# Designing a nanobody against a winged helix-turn-helix regulator

The target is a winged helix-turn-helix transcriptional regulator from a Caulobacteraceae bacterium.

Target sequence: MTIEIDAVLEALAEPTRREIFERIVARPRRVGELAVELPITRSAVSHHVRVLRDAGLVEDFDGAVQAIVDTLPTVRTYFDRLWLEAALGDTWLAQRRTETRDFGL

Starting nanobody, numbered sequentially along the chain: QVQLVESGGGLVQAGGSLRLSCAASRSVDNIEVMGWYRQAPGKQRELVADIYSGGTTNYADSVKGRFTIARDNAKNTAYLQMNSLKPEDTAVYYCNALIRGKSTYLLWGQGTQVTVSS

Every structure and every change in binding described here is computed, and none is measured.

## 1. S103→K and L107→D

Q: What happens when the binder's CDR3 takes S103→K and L107→D?

A: The variant ranks far worse than the start. S103 hydrogen-bonds to the target's E4 and L107 rests against its T2, but with the charged replacements no reliable complex is predicted. Either mutation could be responsible.

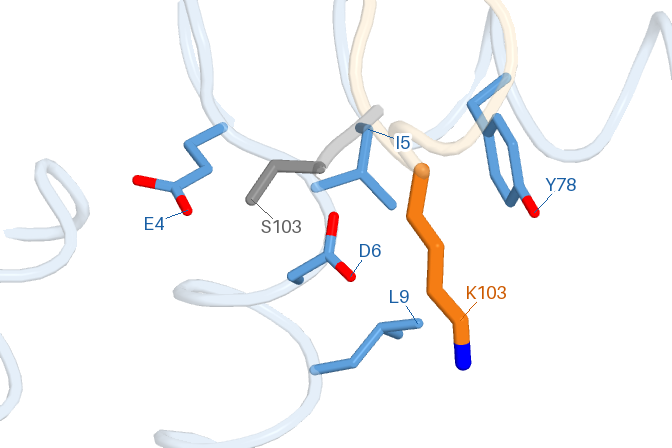
S103→K laid onto the earlier pose near E4, I5 and D6, with the old side chain gray, the new one orange and target residues blue. Here and below, any dashes link polar atoms that lie close in one sampled model; the text follows the consensus of the predictions, so the two can differ.

## 2. V33→Y and S103→K

Q: How does S103→K fare alongside V33→Y in CDR1?

A: This pair also ranks far worse, with no dependable pose. Tyrosine may be too bulky where valine meets the target's R81. Lysine might seem suited to the acidic E4 and D6, yet both variants containing it fare badly, though it is never tested alone.

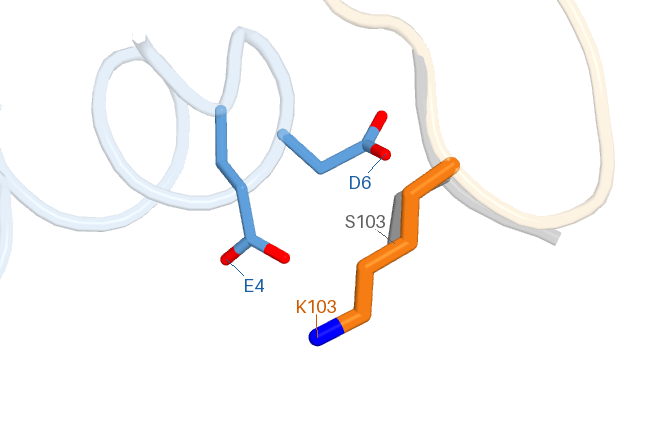
S103→K with target residues E4 and D6.

## 3. T104→I

Q: What does T104→I do in CDR3?

A: It ranks better and becomes the best design so far. Isoleucine keeps threonine's backbone pairing and packing with the target's I5 and also reaches Y78. Trading a hydroxyl for more hydrocarbon probably suits this nonpolar patch. The position's backbone hydrogen bond to D6 gives way to one from the binder's S103, and the binder's N58 loses touch with L84.

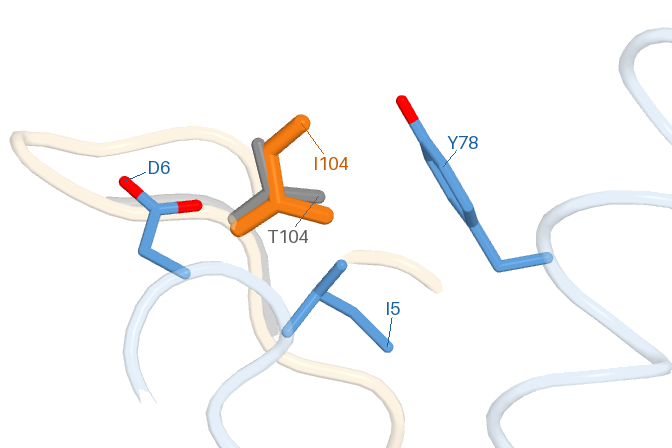
T104→I with target residues I5, D6 and Y78.

## 4. K102→D

Q: What follows from reversing a CDR3 charge with K102→D?

A: A much weaker binder is expected, and no trustworthy pose emerges. K102 only grazes the target's D6, so lost contacts explain little. Aspartate may be repelled by the acidic E4 and D6, or may alter the loop's shape.

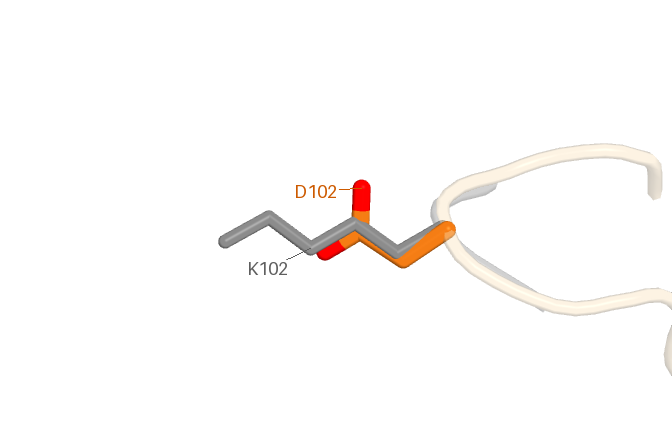
K102→D, with no target residue close enough to be drawn.

## 5. L106→E

Q: How does the design respond to L106→E in CDR3?

A: It ranks far worse. L106 pairs its backbone with the target's I3 and nestles among I5, T74, T77 and Y78. Burying a charge in that largely nonpolar pocket is probably costly, and the variant cannot be placed with confidence.

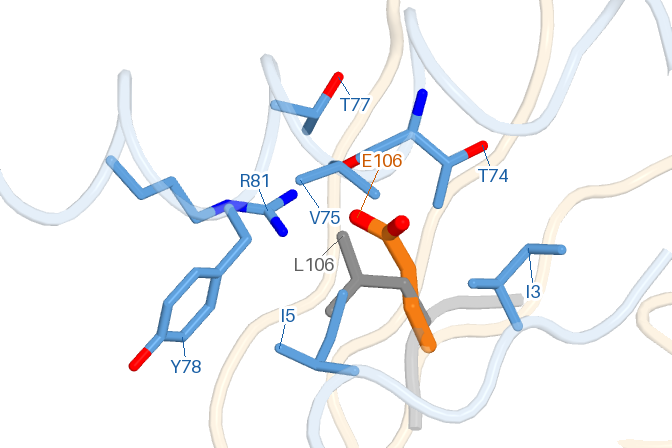
L106→E laid onto the earlier pose among I3, I5, T74, T77 and Y78.

## 6. I104→L

Q: What about swapping one isomer for another, I104→L?

A: The variant ranks far worse. Isoleucine's fit against the target's I5 and Y78 gives way to an uncertain pose, so hydrophobicity alone seems insufficient. Isoleucine and threonine both branch at the beta carbon, which favors an extended backbone, while leucine branches farther out.

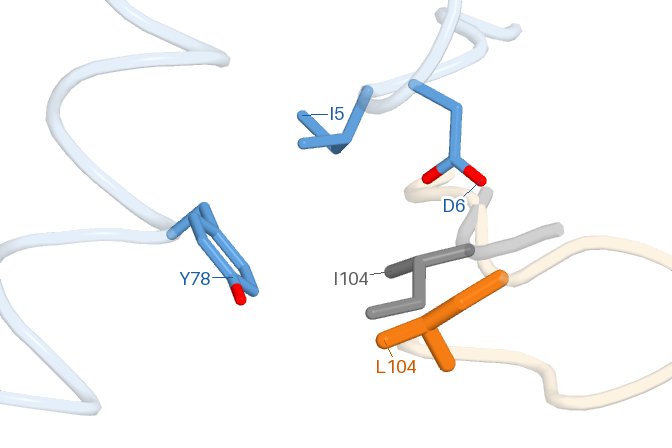
I104→L laid onto the earlier pose near I5, D6 and Y78.

## 7. L98→Q and Y105→R

Q: Where do L98→Q and Y105→R, both in CDR3, leave the design?

A: It is expected to be a stronger binder, and both mutations carry forward. L98 only skims the target's Y78 and R81, whereas glutamine hydrogen-bonds to R81. Arginine lies against T2 and E4, as tyrosine does. Elsewhere, the binder's N58 regains L84, while S103 loses its packing with E4 and its bond to D6. The glutamine bond is a plausible source of the gain, but is not isolated.

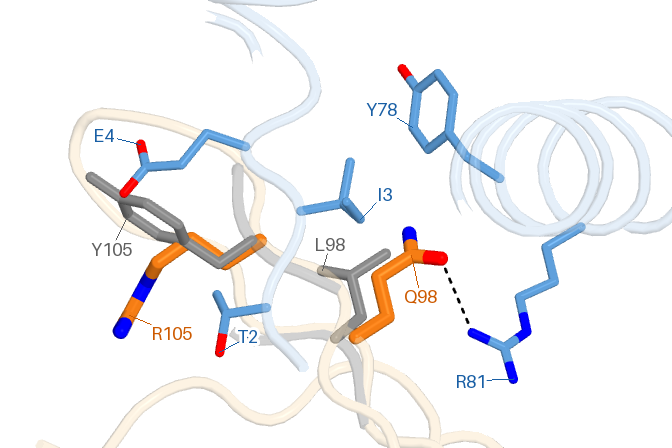
Y105→R and L98→Q with target residues T2, E4, Y78 and R81.

## 8. Y52→D

Q: What is the effect of Y52→D in CDR2?

A: It ranks worse than the best design so far. Y52, bonded to the target's E85 at the start, by now only brushes R81 and L84, and aspartate makes no lasting contact. The binder's R45 loses a salt bridge to D70, and N58 loses L84, so the ring may help indirectly.

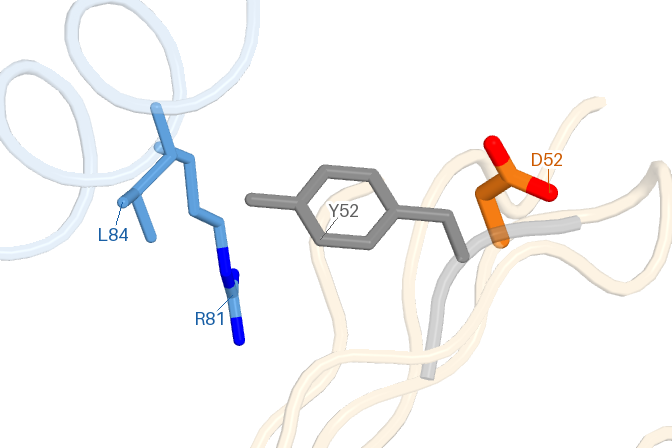
Y52→D with target residues R81 and L84.

## 9. N58→Y and L107→V

Q: What comes of pairing N58→Y in CDR2 with L107→V in CDR3?

A: The pair ranks better, and both are kept. Asparagine touches only the target's L84, while tyrosine lies along L84, E85 and L88 and hydrogen-bonds to E85. A ring tipped with a hydroxyl seems well matched to this helix face of leucines and glutamate. Valine preserves the T2 contact, so tyrosine is the likelier contributor, though neither is tested alone.

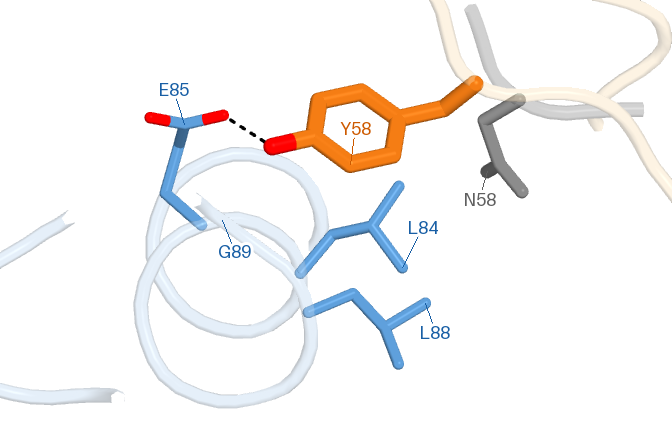
N58→Y with target residues L84, E85 and L88.

## 10. D50→L

Q: How does D50→L in CDR2 play out?

A: The variant is expected to be a far weaker binder. D50 forms a salt bridge with the target's R81; leucine touches that arginine but cannot balance its charge, which probably explains the drop. The binder's Y58 also loses E85 and S103 loses its bond to E4, although W108 gains packing against T74.

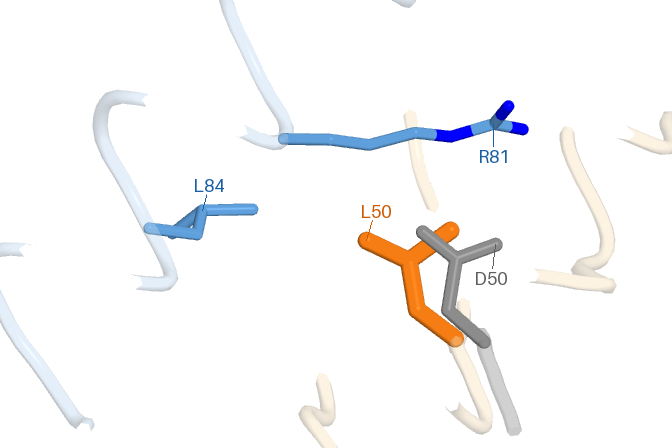
D50→L with target residues R81 and L84.

## 11. G35→Q and R105→H

Q: What do G35→Q in CDR1 and R105→H in CDR3 do together?

A: They rank far worse, and no convincing complex is predicted. G35 sits just within reach of the target's R81, where glutamine may find no room. Histidine replaces an arginine lying against T2 and E4. The two effects cannot be separated.

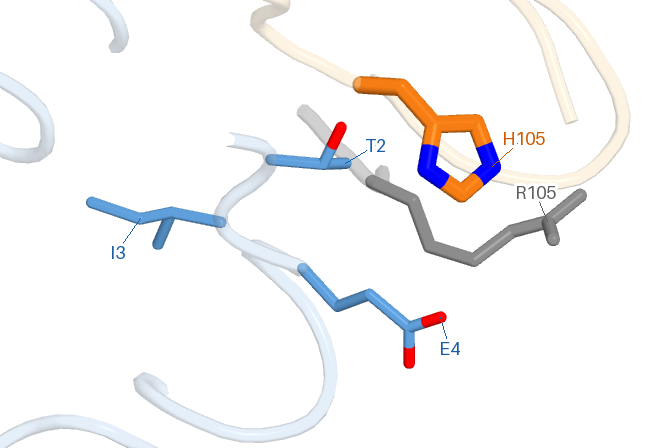
R105→H with target residues T2, I3 and E4.

## 12. V33→I and R105→Y

Q: What if V33→I accompanies R105→Y, a return to the starting residue?

A: This ranks better and is now the best design so far. Isoleucine meets the target's R81 as valine does, and tyrosine keeps T2 and E4. The binder's S103 recovers its E4 packing and D6 bond, while I104 gives up a backbone bond to D6. With the mutated positions keeping their partners, the contacts do not show which mutation helps.

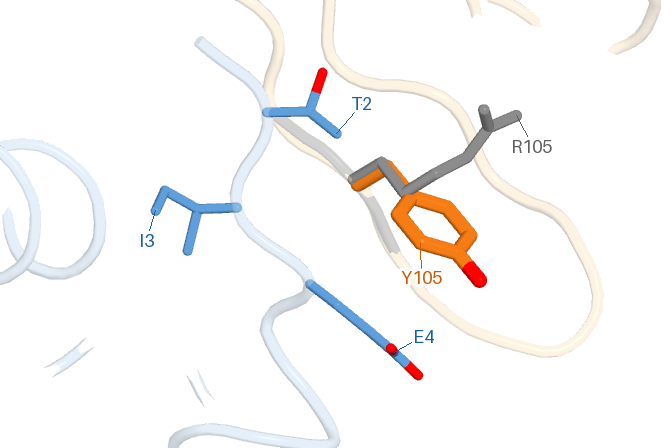
R105→Y with target residues T2, I3 and E4.

## 13. S103→G and Y105→F

Q: What happens on trimming CDR3 with S103→G and Y105→F?

A: The variant ranks about the same and is not adopted. Phenylalanine still covers the target's T2 and E4, suggesting the hydroxyl is dispensable. Glycine loses serine's bonds to E4 and D6, but the binder's I104 regains a backbone bond to D6, perhaps compensating.

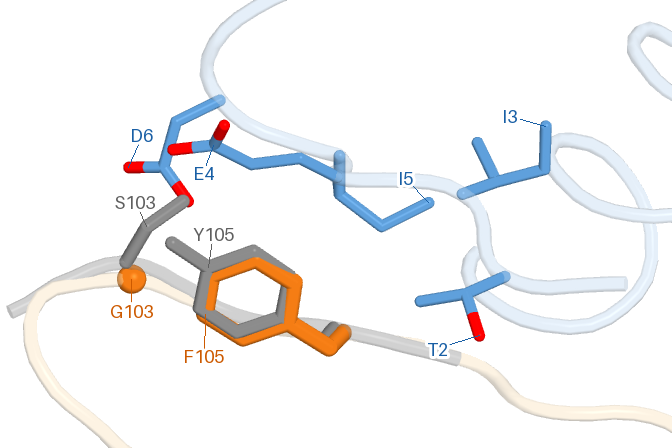
Y105→F and S103→G with target residues T2, E4 and D6.

## 14. N96→Q and L106→V

Q: How do N96→Q and L106→V compare with the best design so far?

A: A weaker binder is expected. Glutamine hydrogen-bonds to the target's T77 instead of R81. Valine keeps the I3 backbone pairing and touches I5 and T74, but falls short of T77 and Y78. The binder's Q98 and Y58 lose their bonds to R81 and E85, while W108 gains packing against T74. An underfilled pocket and a less well held R81 may both contribute.

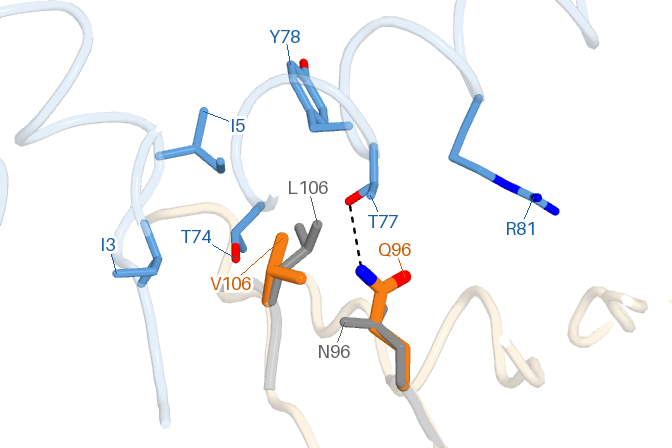
L106→V and N96→Q with target residues I5, T74, T77, Y78 and R81.

## 15. E32→K and I104→V

Q: What results from E32→K in CDR1 together with I104→V?

A: The ranking is essentially unchanged, so E32 and I104 stay. Neither residue at position 32 has a persistent target contact. Valine retains the backbone pairing with the target's I5 and the packing against I5 and Y78, consistent with a preference for beta branching.

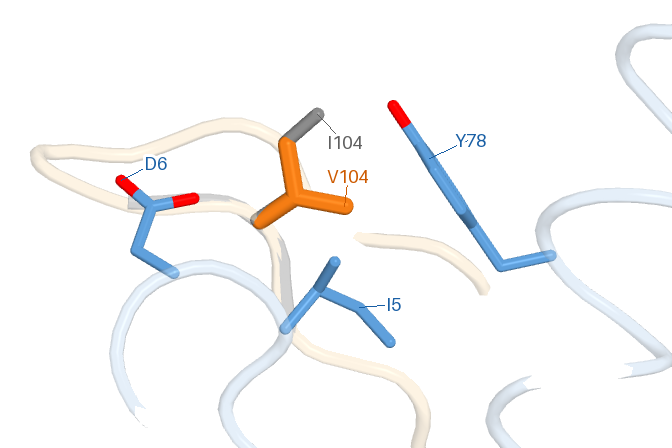
I104→V with target residues I5, D6 and Y78.

## 16. N96→D and I104→N

Q: How does CDR3 take N96→D and I104→N?

A: The variant ranks far worse, without a reliable pose. Aspartate could in principle pair with the target's R81, as N96 does, but the binder's D50 already supplies a charge there. Asparagine at 104 is polar and lacks beta branching, probably a poor match for I5 and Y78. Either could be at fault.

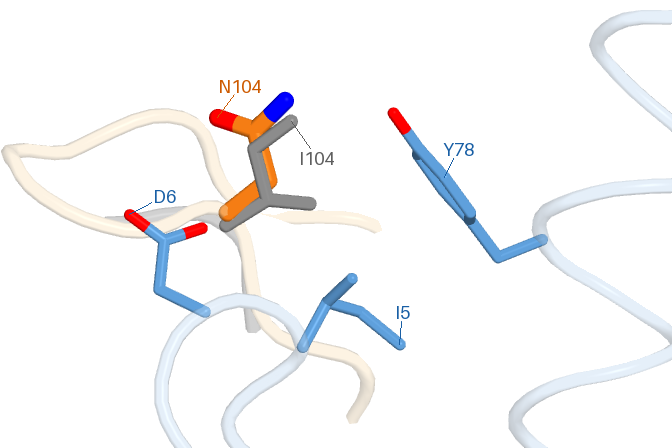
I104→N laid onto the earlier pose near I5, D6 and Y78.

## 17. Q98→L and I104→T

Q: What happens when Q98→L and I104→T restore two starting residues?

A: The result ranks worse. Leucine trades the hydrogen bond with the target's R81 for contact with Y78. Threonine keeps I5 but loses Y78, and bonds to D6 through its backbone as the binder's S103 lets go. This agrees with variant 3, though the share due to position 98 remains unknown.

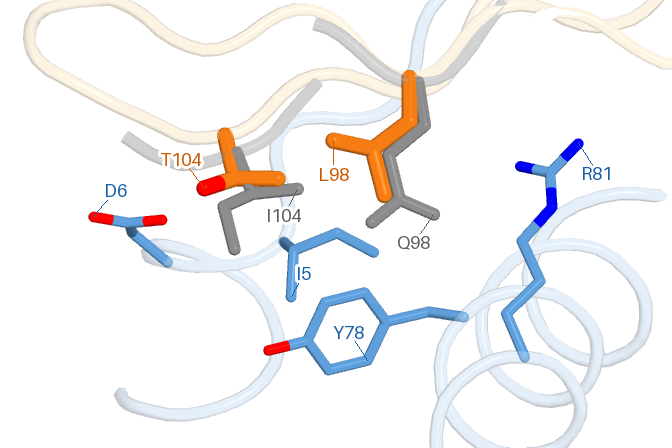
I104→T and Q98→L with target residues I5, D6, Y78 and R81.

## What this target wants

Variant 12 is the best overall, carrying V33→I, N58→Y, L98→Q, T104→I and L107→V. It ranks far better than the start, and its interface is predicted with confidence.

Final sequence: QVQLVESGGGLVQAGGSLRLSCAASRSVDNIEIMGWYRQAPGKQRELVADIYSGGTTYYADSVKGRFTIARDNAKNTAYLQMNSLKPEDTAVYYCNAQIRGKSIYLVWGQGTQVTVSS

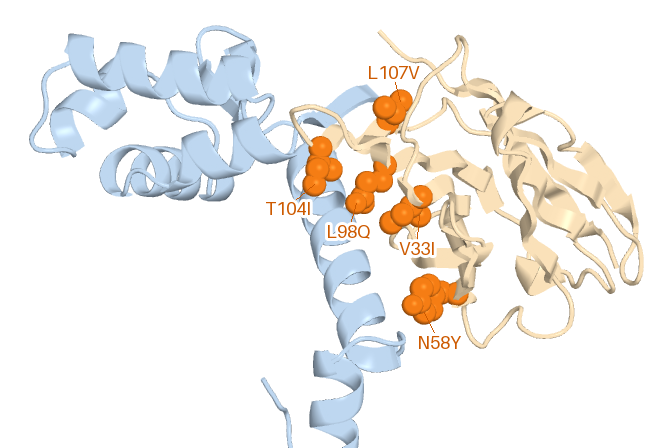
The final complex, with the target pale blue, the binder pale orange and side chains that differ from the start as orange spheres.

The predictions favor a binder that pairs backbone to backbone with the target's N-terminus, through I104, L106 and W108 to I5, I3 and M1. Position 104 does best nonpolar and beta-branched, as isoleucine or probably valine, and 106 as a leucine reaching T77 and Y78. Position 105 accepts an aromatic ring or arginine, and 103 a small residue.

Along the target's helix, they favor surrounding R81 with the binder's acidic D50, the neutral amides N96 and Q98, and a modest aliphatic side chain at 33. The binder's Y37 meets T77, Y58 spans L84, E85 and L88, and Y52 is worth keeping.

They disfavor removing the charge at 50, placing acids at 52, 102 or 106, and putting leucine at 104. Lysine at 103, bulk at 33 or 35, and changes at 96 are also suspect, though these appear only alongside other mutations.